Regulator of competence-specific genes (Rhodobacterales): minibinder design notes

The target is the Regulator of competence-specific genes from Rhodobacterales; the sequence shown may be one domain of it.

Target sequence: MATSQSTIDHLTDLLSDAGPIRALPMFGEFGLYCGIRLIGLVCDDRLYLKITDDTRDFGLEKAPPYPGAKPHFLIDEEMLENPETLLALVKVTYDALPDPKKVPKRLQGL

Starting binder: EEEEEELLMKLYPQSEEDAKDSFDFAIYEFEEAMESESEEEKEEGKKEFEFFLRVHERGAKELPDSEEFKKLIKKFRKVLEAQ

This is the structural model for those sequences.
Amino acid sequence: MATSQSTIDHLTDLLSDAGPIRALPMFGEFGLYCGIRLIGLVCDDRLYLKITDDTRDFGLEKAPPYPGAKPHFLIDEEMLENPETLLALVKVTYDALPDPKKVPKRLQGL
Amino acid sequence: EEEEEELLMKLYPQSEEDAKDSFDFAIYEFEEAMESESEEEKEEGKKEFEFFLRVHERGAKELPDSEEFKKLIKKFRKVLEAQ
């Protein structure tokens, strides 16, 4: 139950055309940010994107990234091999999320 | 559900930098949940925040000389007491 740095490096490169992607550690997994907004999580080497009102009905597989968490879209291999669709999903997700009240320390000054 | 307890045994911040990053994540998620109009989502957010407190408490046991873990745990508790 952990995410490797190689997975993070791959996902960061893959998603970088959607914006400034940062992966911040979260007890062995990662929170995935675009700019200052938390767009999803990477848990067990798998990408989970937050579900928003604009994406809720997209028909994507939903799962909690860890026990007790809210459901997220689980991004499968087919989606990872189709980066144009994934990037569009990330952009829509980012646009629908609010700025946080408190910006994570590592993201301040970006 | 039973996987949550197993996950707790394996997940904790393994450094002071990880602990600070994990705390910022926990605060981010907590403040987002508290903005919801749904009492169910607020309660789930509180339970998730308490989970992150327990994860940090485990990290403190693994790094007992760390003042940063103690500071963060105090911050977690203050946030919960304000609710």

All structures and binding effects described here were computed by structure-based prediction; none was measured.

1. The first mutant carried Asp21 to Asn in helix 2 and Phe52 to Leu in helix 3. Against the incumbent, here the starting design, the pair likely won on binding by a large margin, and it became the new incumbent. Asp21 had formed a salt bridge with target Arg106; Asn21 instead hydrogen-bonded through its side chain to the backbone of target Pro25. Phe52 had sat on target Met26 and Phe27, Leu52 on Phe27 and Tyr66. The smaller Leu may have allowed a closer fit, but the whole pose shifted, so the credit stays shared.

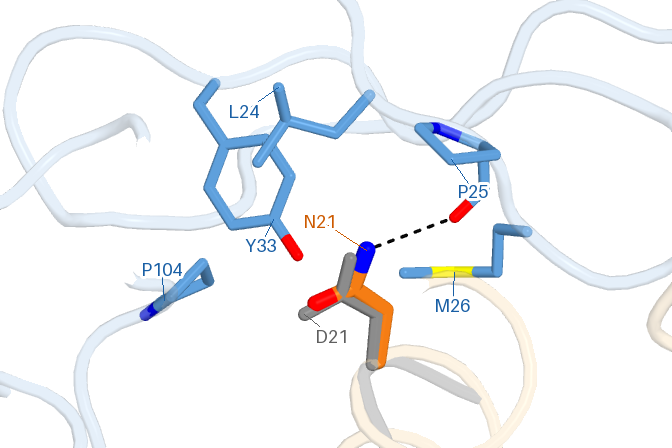
Close-up of Asp21 to Asn, with the old side chain gray, the new one orange and target residues blue, including Leu24, Pro25, Met26, Tyr33 and Pro104; the old binder is laid onto the new pose. These views use one predicted model apiece and draw its polar contacts as dashes; some don't hold up in repeat predictions, and the text doesn't count them.

2. The next mutant combined Leu8 to Phe, Pro13 to His, Asp18 to Glu and Asp24 to Thr. Taken as a set, these edits appeared to disfavor binding strongly in the predictions, and the incumbent stayed. The Asp18 side chain had hydrogen-bonded to the backbone of target Phe27 and Gly28, and Asp24 had rested on target Lys102. The model settled on no reliable arrangement for the mutant, so its new contacts can't be read. Glu keeps the charge of Asp but is longer, which may not suit the tight spot at 18.

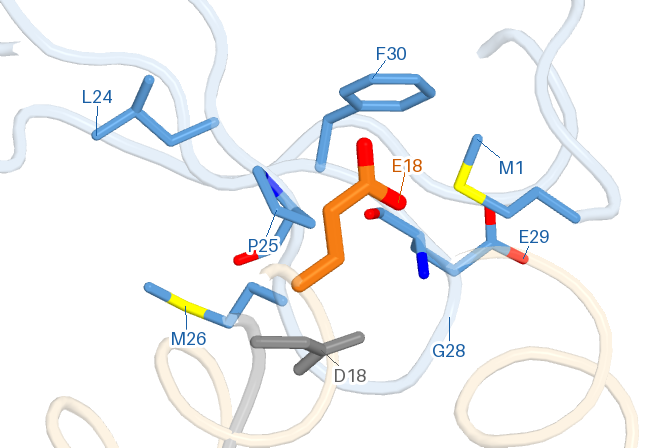
Close-up of Asp18 to Glu, the variant laid onto the earlier design's pose, near target Pro25, Met26, Gly28 and Glu29.

3. This mutant paired Leu11 to Met at the end of helix 1 with Pro13 to Arg in the loop after it. Annotation for the pair: predicted to be strongly affinity-reducing, so it was dropped. Leu11 had lain against target Phe27 and Tyr66, and Pro13 had grazed Phe27 and Gly28. Neither replacement held a steady contact, and the backbone hydrogen bonds from binder Tyr12 to Phe27 and Gly28 went too. Bulky, charged Arg may have disturbed the loop, though the contacts don't show which edit moved the pose.

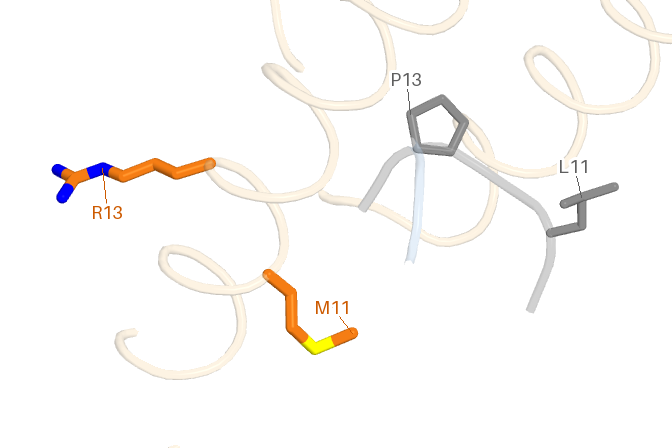
Close-up of Leu11 to Met and Pro13 to Arg, the old binder laid onto the new pose, with no target residue close enough to be drawn.

4. Two helix 2 edits came next, Asn21 to Arg and Phe25 to Trp. Against the incumbent, they likely lost on binding, and neither was kept. Arg21 still hydrogen-bonded to the backbone of target Pro25 and also touched Leu24 and Met26. Trp25 kept most of the contacts Phe25 had made with Met26, Phe27, Leu38 and Leu41, and gained a hydrogen bond to Tyr66. Meanwhile binder Glu29 lost its salt bridge with target Lys50, and Leu52 came off Phe27. The larger Trp may have crowded its neighbors.

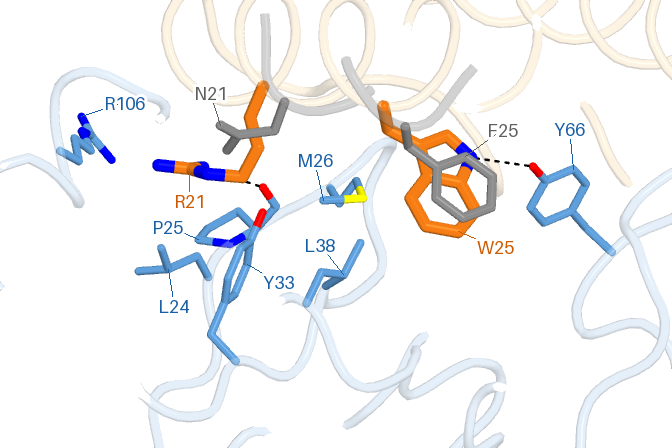
Close-up of Asn21 to Arg and Phe25 to Trp near target Met26, Leu38, Tyr66 and Arg106.

5. Helix 2 was edited again with Lys20 to Glu and Phe25 to Tyr. Taken together, the edits appeared to favor binding in the predictions, and both were carried forward. Lys20 had made no steady contact, while Glu20 formed a salt bridge with target Arg106. Tyr25 kept every contact of Phe25, with Met26, Phe27, Leu38, Leu41 and Tyr66, and added a hydrogen bond to Tyr66. Matching opposite charges and adding one polar group to an aromatic ring both fit the result, but the two effects weren't separated.

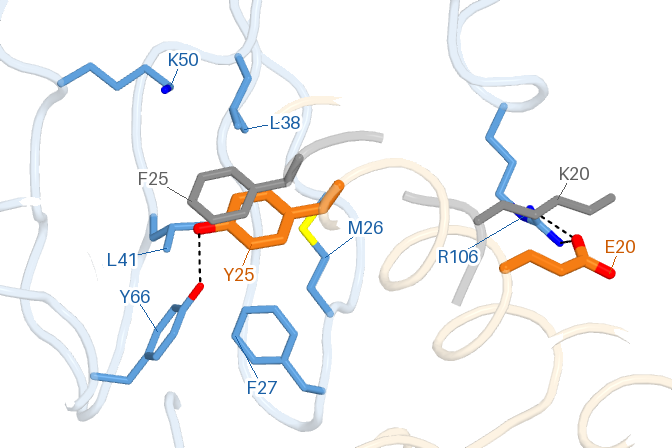
Close-up of Lys20 to Glu and Phe25 to Tyr near target Leu38, Leu41, Tyr66 and Arg106.

6. This mutant held Asp18 to Ser and Tyr28 to Lys, both in helix 2. Annotation for the pair: strongly affinity-reducing, as predicted, and the incumbent stood. Asp18 had touched target Pro25, Met26 and Phe27 while hydrogen-bonding to the backbone of Phe27 and Gly28; Tyr28 had rested on target Pro100. No trustworthy pose came back for the mutant. Ser is shorter than Asp and may not reach the same backbone groups, but the loss can't be divided between the edits.

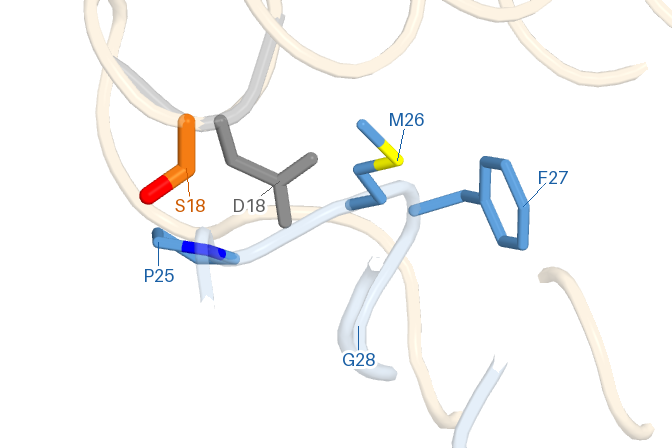
Close-up of Asp18 to Ser, the variant laid onto the earlier design's pose, near target Pro25, Met26, Phe27 and Gly28.

7. Four edits were made at once: Asn21 to Ile, Glu31 to Asp, Glu32 to Lys and Glu48 to Asn. Against the incumbent, the set likely lost on binding by a wide margin and was discarded. Ile21 gained contact with target Pro25, Met26 and Pro104 but gave up the hydrogen bond to the backbone of Pro25. Asn48 kept its hydrogen bond to Tyr66. Glu32 had bridged target Lys50 and Lys70, whereas Lys32 only brushed Lys70; like charges facing each other are one likely cause.

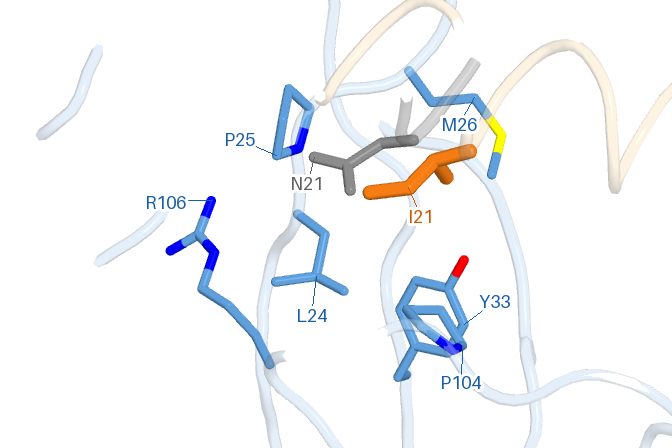
Close-up of Asn21 to Ile near target Leu24, Pro25, Met26 and Pro104.

8. Here Ser22 to Val was joined with Asp24 to Trp. Taken together, they appeared to disfavor binding in the predictions, and the incumbent was retained. Ser22 had hydrogen-bonded to the backbone of target Phe27; Val22 only packed against Met26 and Phe27. Asp24 had formed a salt bridge with target Lys102, which Trp24 replaced with contacts to Lys102 and Pro104. Exchanging polar and charged partners for greasy surface may explain the drop.

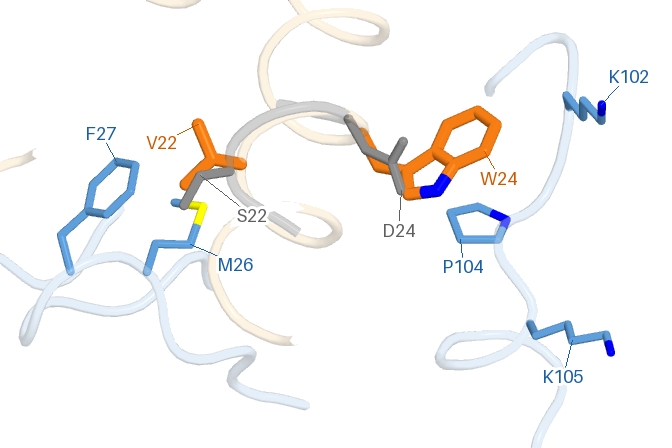
Close-up of Ser22 to Val and Asp24 to Trp near target Met26, Phe27, Lys102 and Pro104.

9. The edits in this mutant were Leu11 to Asn and Glu20 to Gln. Annotation for the pair: affinity-reducing by prediction, and not adopted. Asn11 made hydrogen bonds to the backbone of target Phe27 and to target Glu29, but lost the contacts of Leu11 with Phe27 and Tyr66. Gln20, being neutral, gave up the salt bridge with target Arg106. A polar side chain at 11 probably suits those two aromatic residues less well than a greasy one.

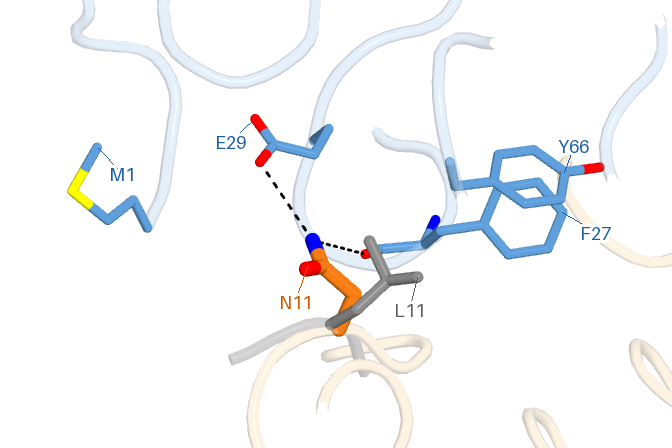
Close-up of Leu11 to Asn near target Phe27, Glu29 and Tyr66.

10. This mutant changed Glu20 to Phe, Glu29 to Gln, Glu31 to Ile and Leu52 to Lys. Against the incumbent, the group likely lost on binding, and heavily, so nothing was kept. Glu20 had bridged target Arg106, Glu29 had bridged target Lys50, Glu31 had skimmed Lys101, and Leu52 had lain on Tyr66. The mutant gave no dependable pose. Removing three negative charges opposite a positively charged part of the target is a plausible cause.

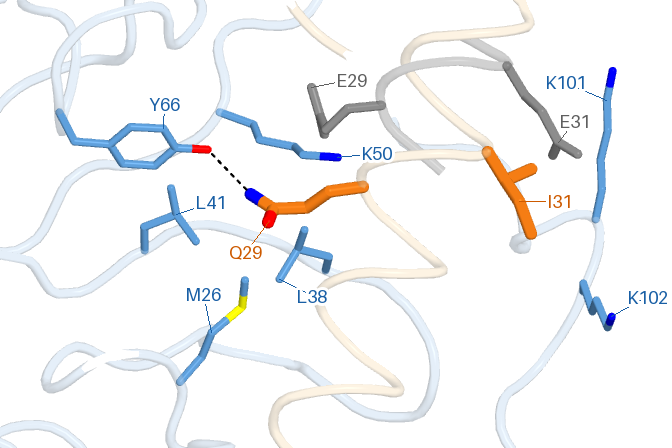
Close-up of Glu29 to Gln and Glu31 to Ile near target Lys50, Tyr66, Lys101 and Lys102.

11. Tyr25 to Asp and Glu29 to Arg were tried together. As a pair, they appeared to disfavor binding in the predictions, and the incumbent remained. Asp25 still touched target Met26, Phe27 and Leu38 but lost Leu41 and both the packing and the hydrogen bond with Tyr66. Arg29 hydrogen-bonded to Tyr66 in place of the Glu29 salt bridge with Lys50. A small charged group is likely a poor filler for a mostly greasy pocket.

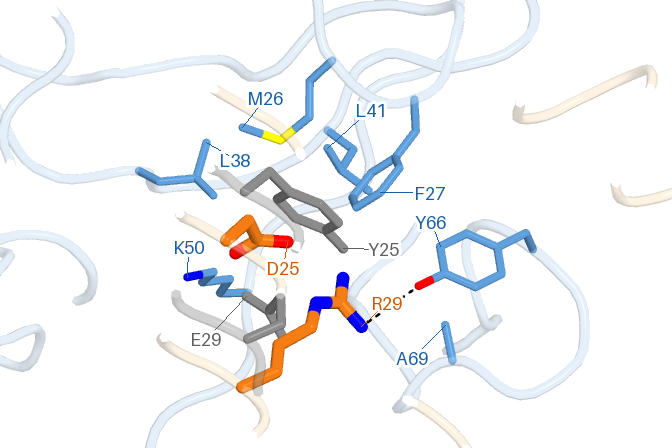
Close-up of Tyr25 to Asp and Glu29 to Arg near target Leu38, Leu41, Lys50 and Tyr66.

12. The next set was Leu11 to Glu, Tyr12 to Lys, Gln14 to Asp and Phe51 to Arg. Annotation for the set: strongly affinity-reducing, as modelled, and rejected. Glu11 merely grazed target Phe27, where Leu11 had packed on both Phe27 and Tyr66. Lys12 lost the backbone hydrogen bonds to Phe27 and Gly28, and Asp14 left Gly28. Arg51 still lay on Tyr66. Charge at 11, beside aromatic residues, may have contributed.

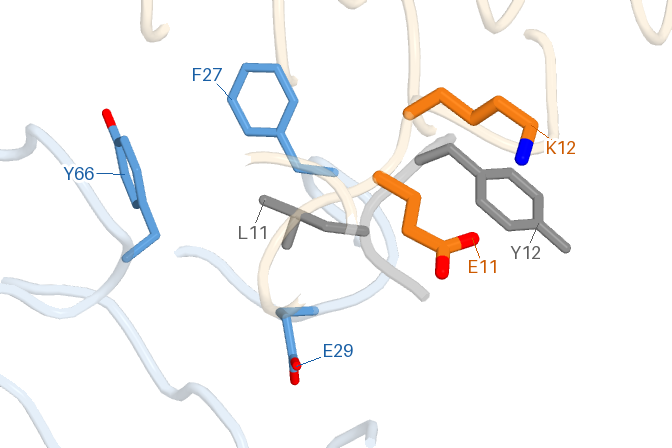
Close-up of Leu11 to Glu and Tyr12 to Lys near target Phe27, Glu29 and Tyr66.

13. This mutant had Leu7 to Tyr, Lys10 to Gly, Tyr12 to Trp and Glu32 to Ala. Against the incumbent, it likely lost on binding by a large margin and went no further. Tyr7 still rested on target Pro67, Gly10 still skimmed Phe27, and Trp12 kept the backbone hydrogen bonds to Phe27 and Gly28. Ala32, having no charge, lost the salt bridges with Lys50 and Lys70. That is the clearest loss, though it may not account for all of so large a drop.

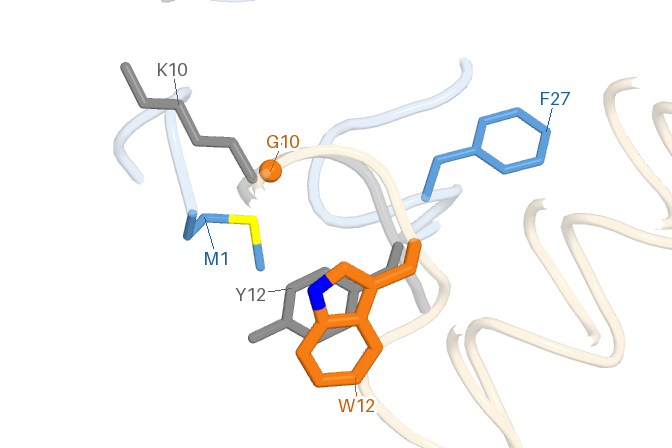
Close-up of Lys10 to Gly and Tyr12 to Trp near target Met1 and Phe27.

14. Leu11 to Glu returned, this time with Pro13 to Phe. Together they appeared to disfavor binding in the predictions, and the incumbent held. Phe13 stayed against target Phe27, as Pro13 had, but Glu11 kept no steady contact with Phe27 or Tyr66. Nearby, Leu7 came away from Pro67 and Gln14 from Gly28. The loss again fits a charged group being unsuited to the greasy spot at 11.

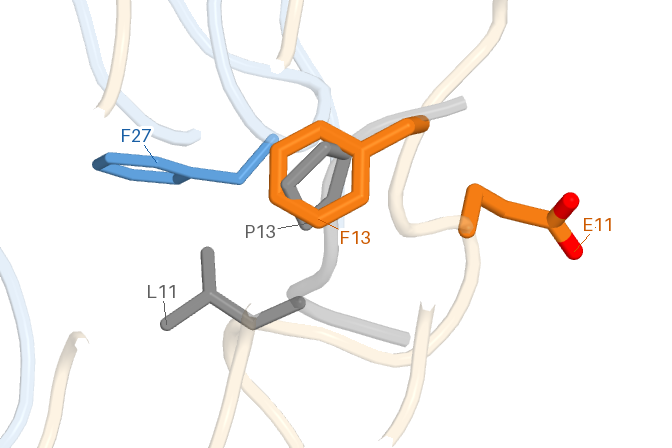
Close-up of Leu11 to Glu and Pro13 to Phe, the old binder laid onto the new pose, near target Phe27.

15. Leu11 to Tyr was paired with Glu44 to Asp in helix 3. Annotation for the pair: affinity-enhancing by prediction, and both edits entered the incumbent. Tyr11 kept Phe27 and Tyr66 of the target and added Glu29 and Pro67, probably because its ring is larger. Binder residue 44 made no steady contact before or after. Binder Lys10 gained a salt bridge with target Asp44, while the backbone hydrogen bonds from Tyr12 were lost.

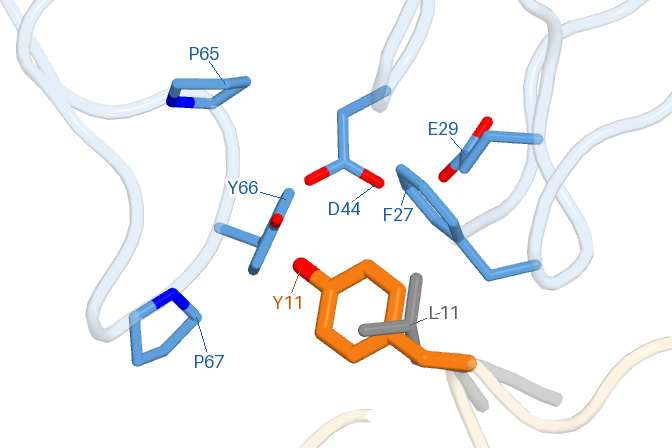
Close-up of Leu11 to Tyr near target Phe27, Glu29, Tyr66 and Pro67.

16. Phe23 to Tyr and Val55 to Met followed. Against the incumbent, they likely lost on binding and were left out. Residue 23 had no steady contact in either form. Met55 reached target Phe27 and Tyr66, which Val55 had not, and Tyr12 regained its backbone hydrogen bonds. Asp24 and Glu48 lost some packing, but the contacts don't clearly explain the result.

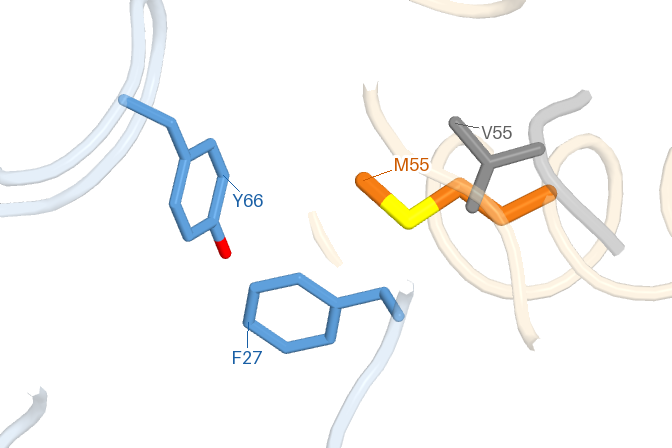
Close-up of Val55 to Met near target Phe27 and Tyr66.

17. This mutant joined Pro13 to Ile with Leu52 to Trp. The two together appeared to disfavor binding in the predictions, so the incumbent stayed. Ile13 brushed target Phe27 much as Pro13 had. Trp52 held Tyr66 and added Phe27, yet binder Glu17 and Asp18 both came off Pro25. The bulk of Trp may have pushed helix 2 out of place.

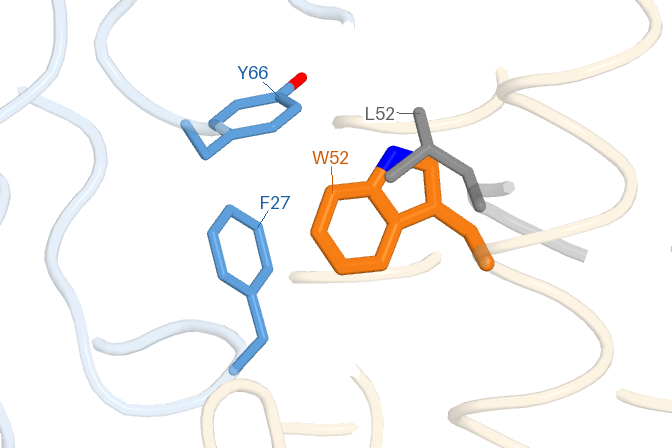
Close-up of Leu52 to Trp near target Phe27 and Tyr66.

18. Four edits near the start of the chain came together: Glu1 to Asp, Glu6 to Ala, Tyr11 to Met and Tyr12 to Arg. Annotation for the set: affinity-enhancing, as predicted, and all four were carried forward. Residues 1 and 6 had no steady contact in either form. Met11 kept target Phe27 and Tyr66 but dropped Glu29 and Pro67, and Arg12 grazed Phe27 and Gly28 as Tyr12 had. The contacts don't reveal where the gain came from.

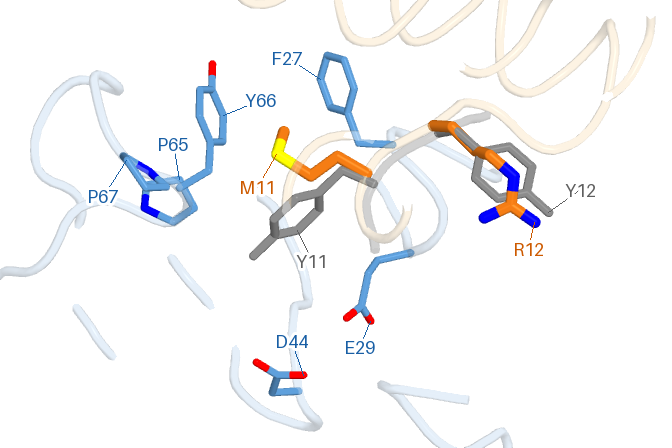
Close-up of Tyr11 to Met and Tyr12 to Arg near target Phe27, Glu29, Tyr66 and Pro67.

19. Glu17 to Gln, Tyr25 to Glu, Glu31 to Gln and Val55 to Arg were combined. Against the incumbent, the set likely lost on binding by a large margin, and none was kept. Gln17 and Gln31 still touched target Arg106 and Lys101 but no longer formed salt bridges. Glu25 held only Met26 and Leu38, losing Phe27, Leu41 and Tyr66. Charge in that greasy pocket is a likely contributor.

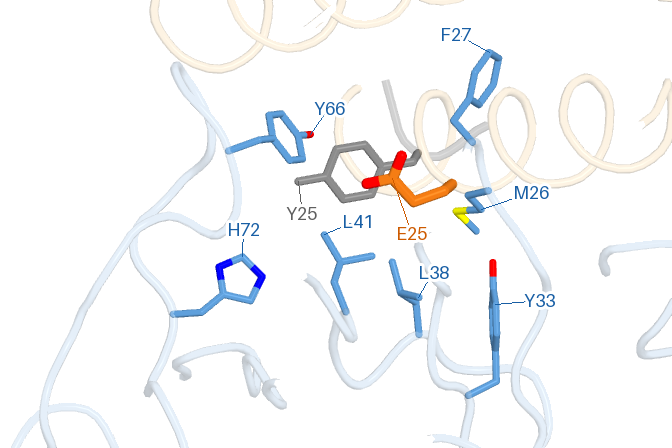
Close-up of Tyr25 to Glu near target Met26, Leu38, Leu41 and Tyr66.

The mutant from paragraph 18 therefore finished as the overall best, predicted to be far better than the starting design.

Final binder: DEEEEALLMKMRPQSEEDAENSFDYAIYEFEEAMESESEEEKEDGKKEFEFLLRVHERGAKELPDSEEFKKLIKKFRKVLEAQ

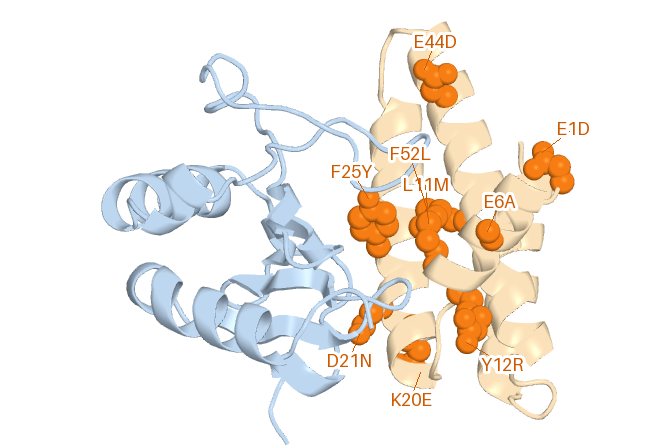
The whole final complex, with the target pale blue, the binder pale orange and the side chains that differ from the start shown as orange spheres.

What the predictions favor for this target is a greasy, partly aromatic core ringed by negative charge. Position 25 is central: Tyr fills the pocket formed by target Met26, Phe27, Leu38, Leu41 and Tyr66, while mutants with Trp, Asp or Glu there all fared worse. Position 11 wants a greasy side chain against Phe27 and Tyr66; Leu, Tyr and Met each served in an incumbent, though Met failed once beside Arg13, and Asn and Glu fell short. Leu suits position 52 better than the Trp or Lys mutants did.

Around that core, acidic residues at 17, 24, 29, 31 and 32 can pair with target Arg106 and the lysines at 50, 70, 101 and 102. Asp18 and Ser22 serve differently, hydrogen-bonding to the target's backbone. Acidity isn't a rule everywhere, since Asn21 arrived with a large predicted gain despite ending a salt bridge. The predictions advise against charge at 11 or 25, lost acids along helix 2, and replacements for Pro13, all of which failed. Nearly all these edits were tested in company, so each lesson is a lean, not a proof.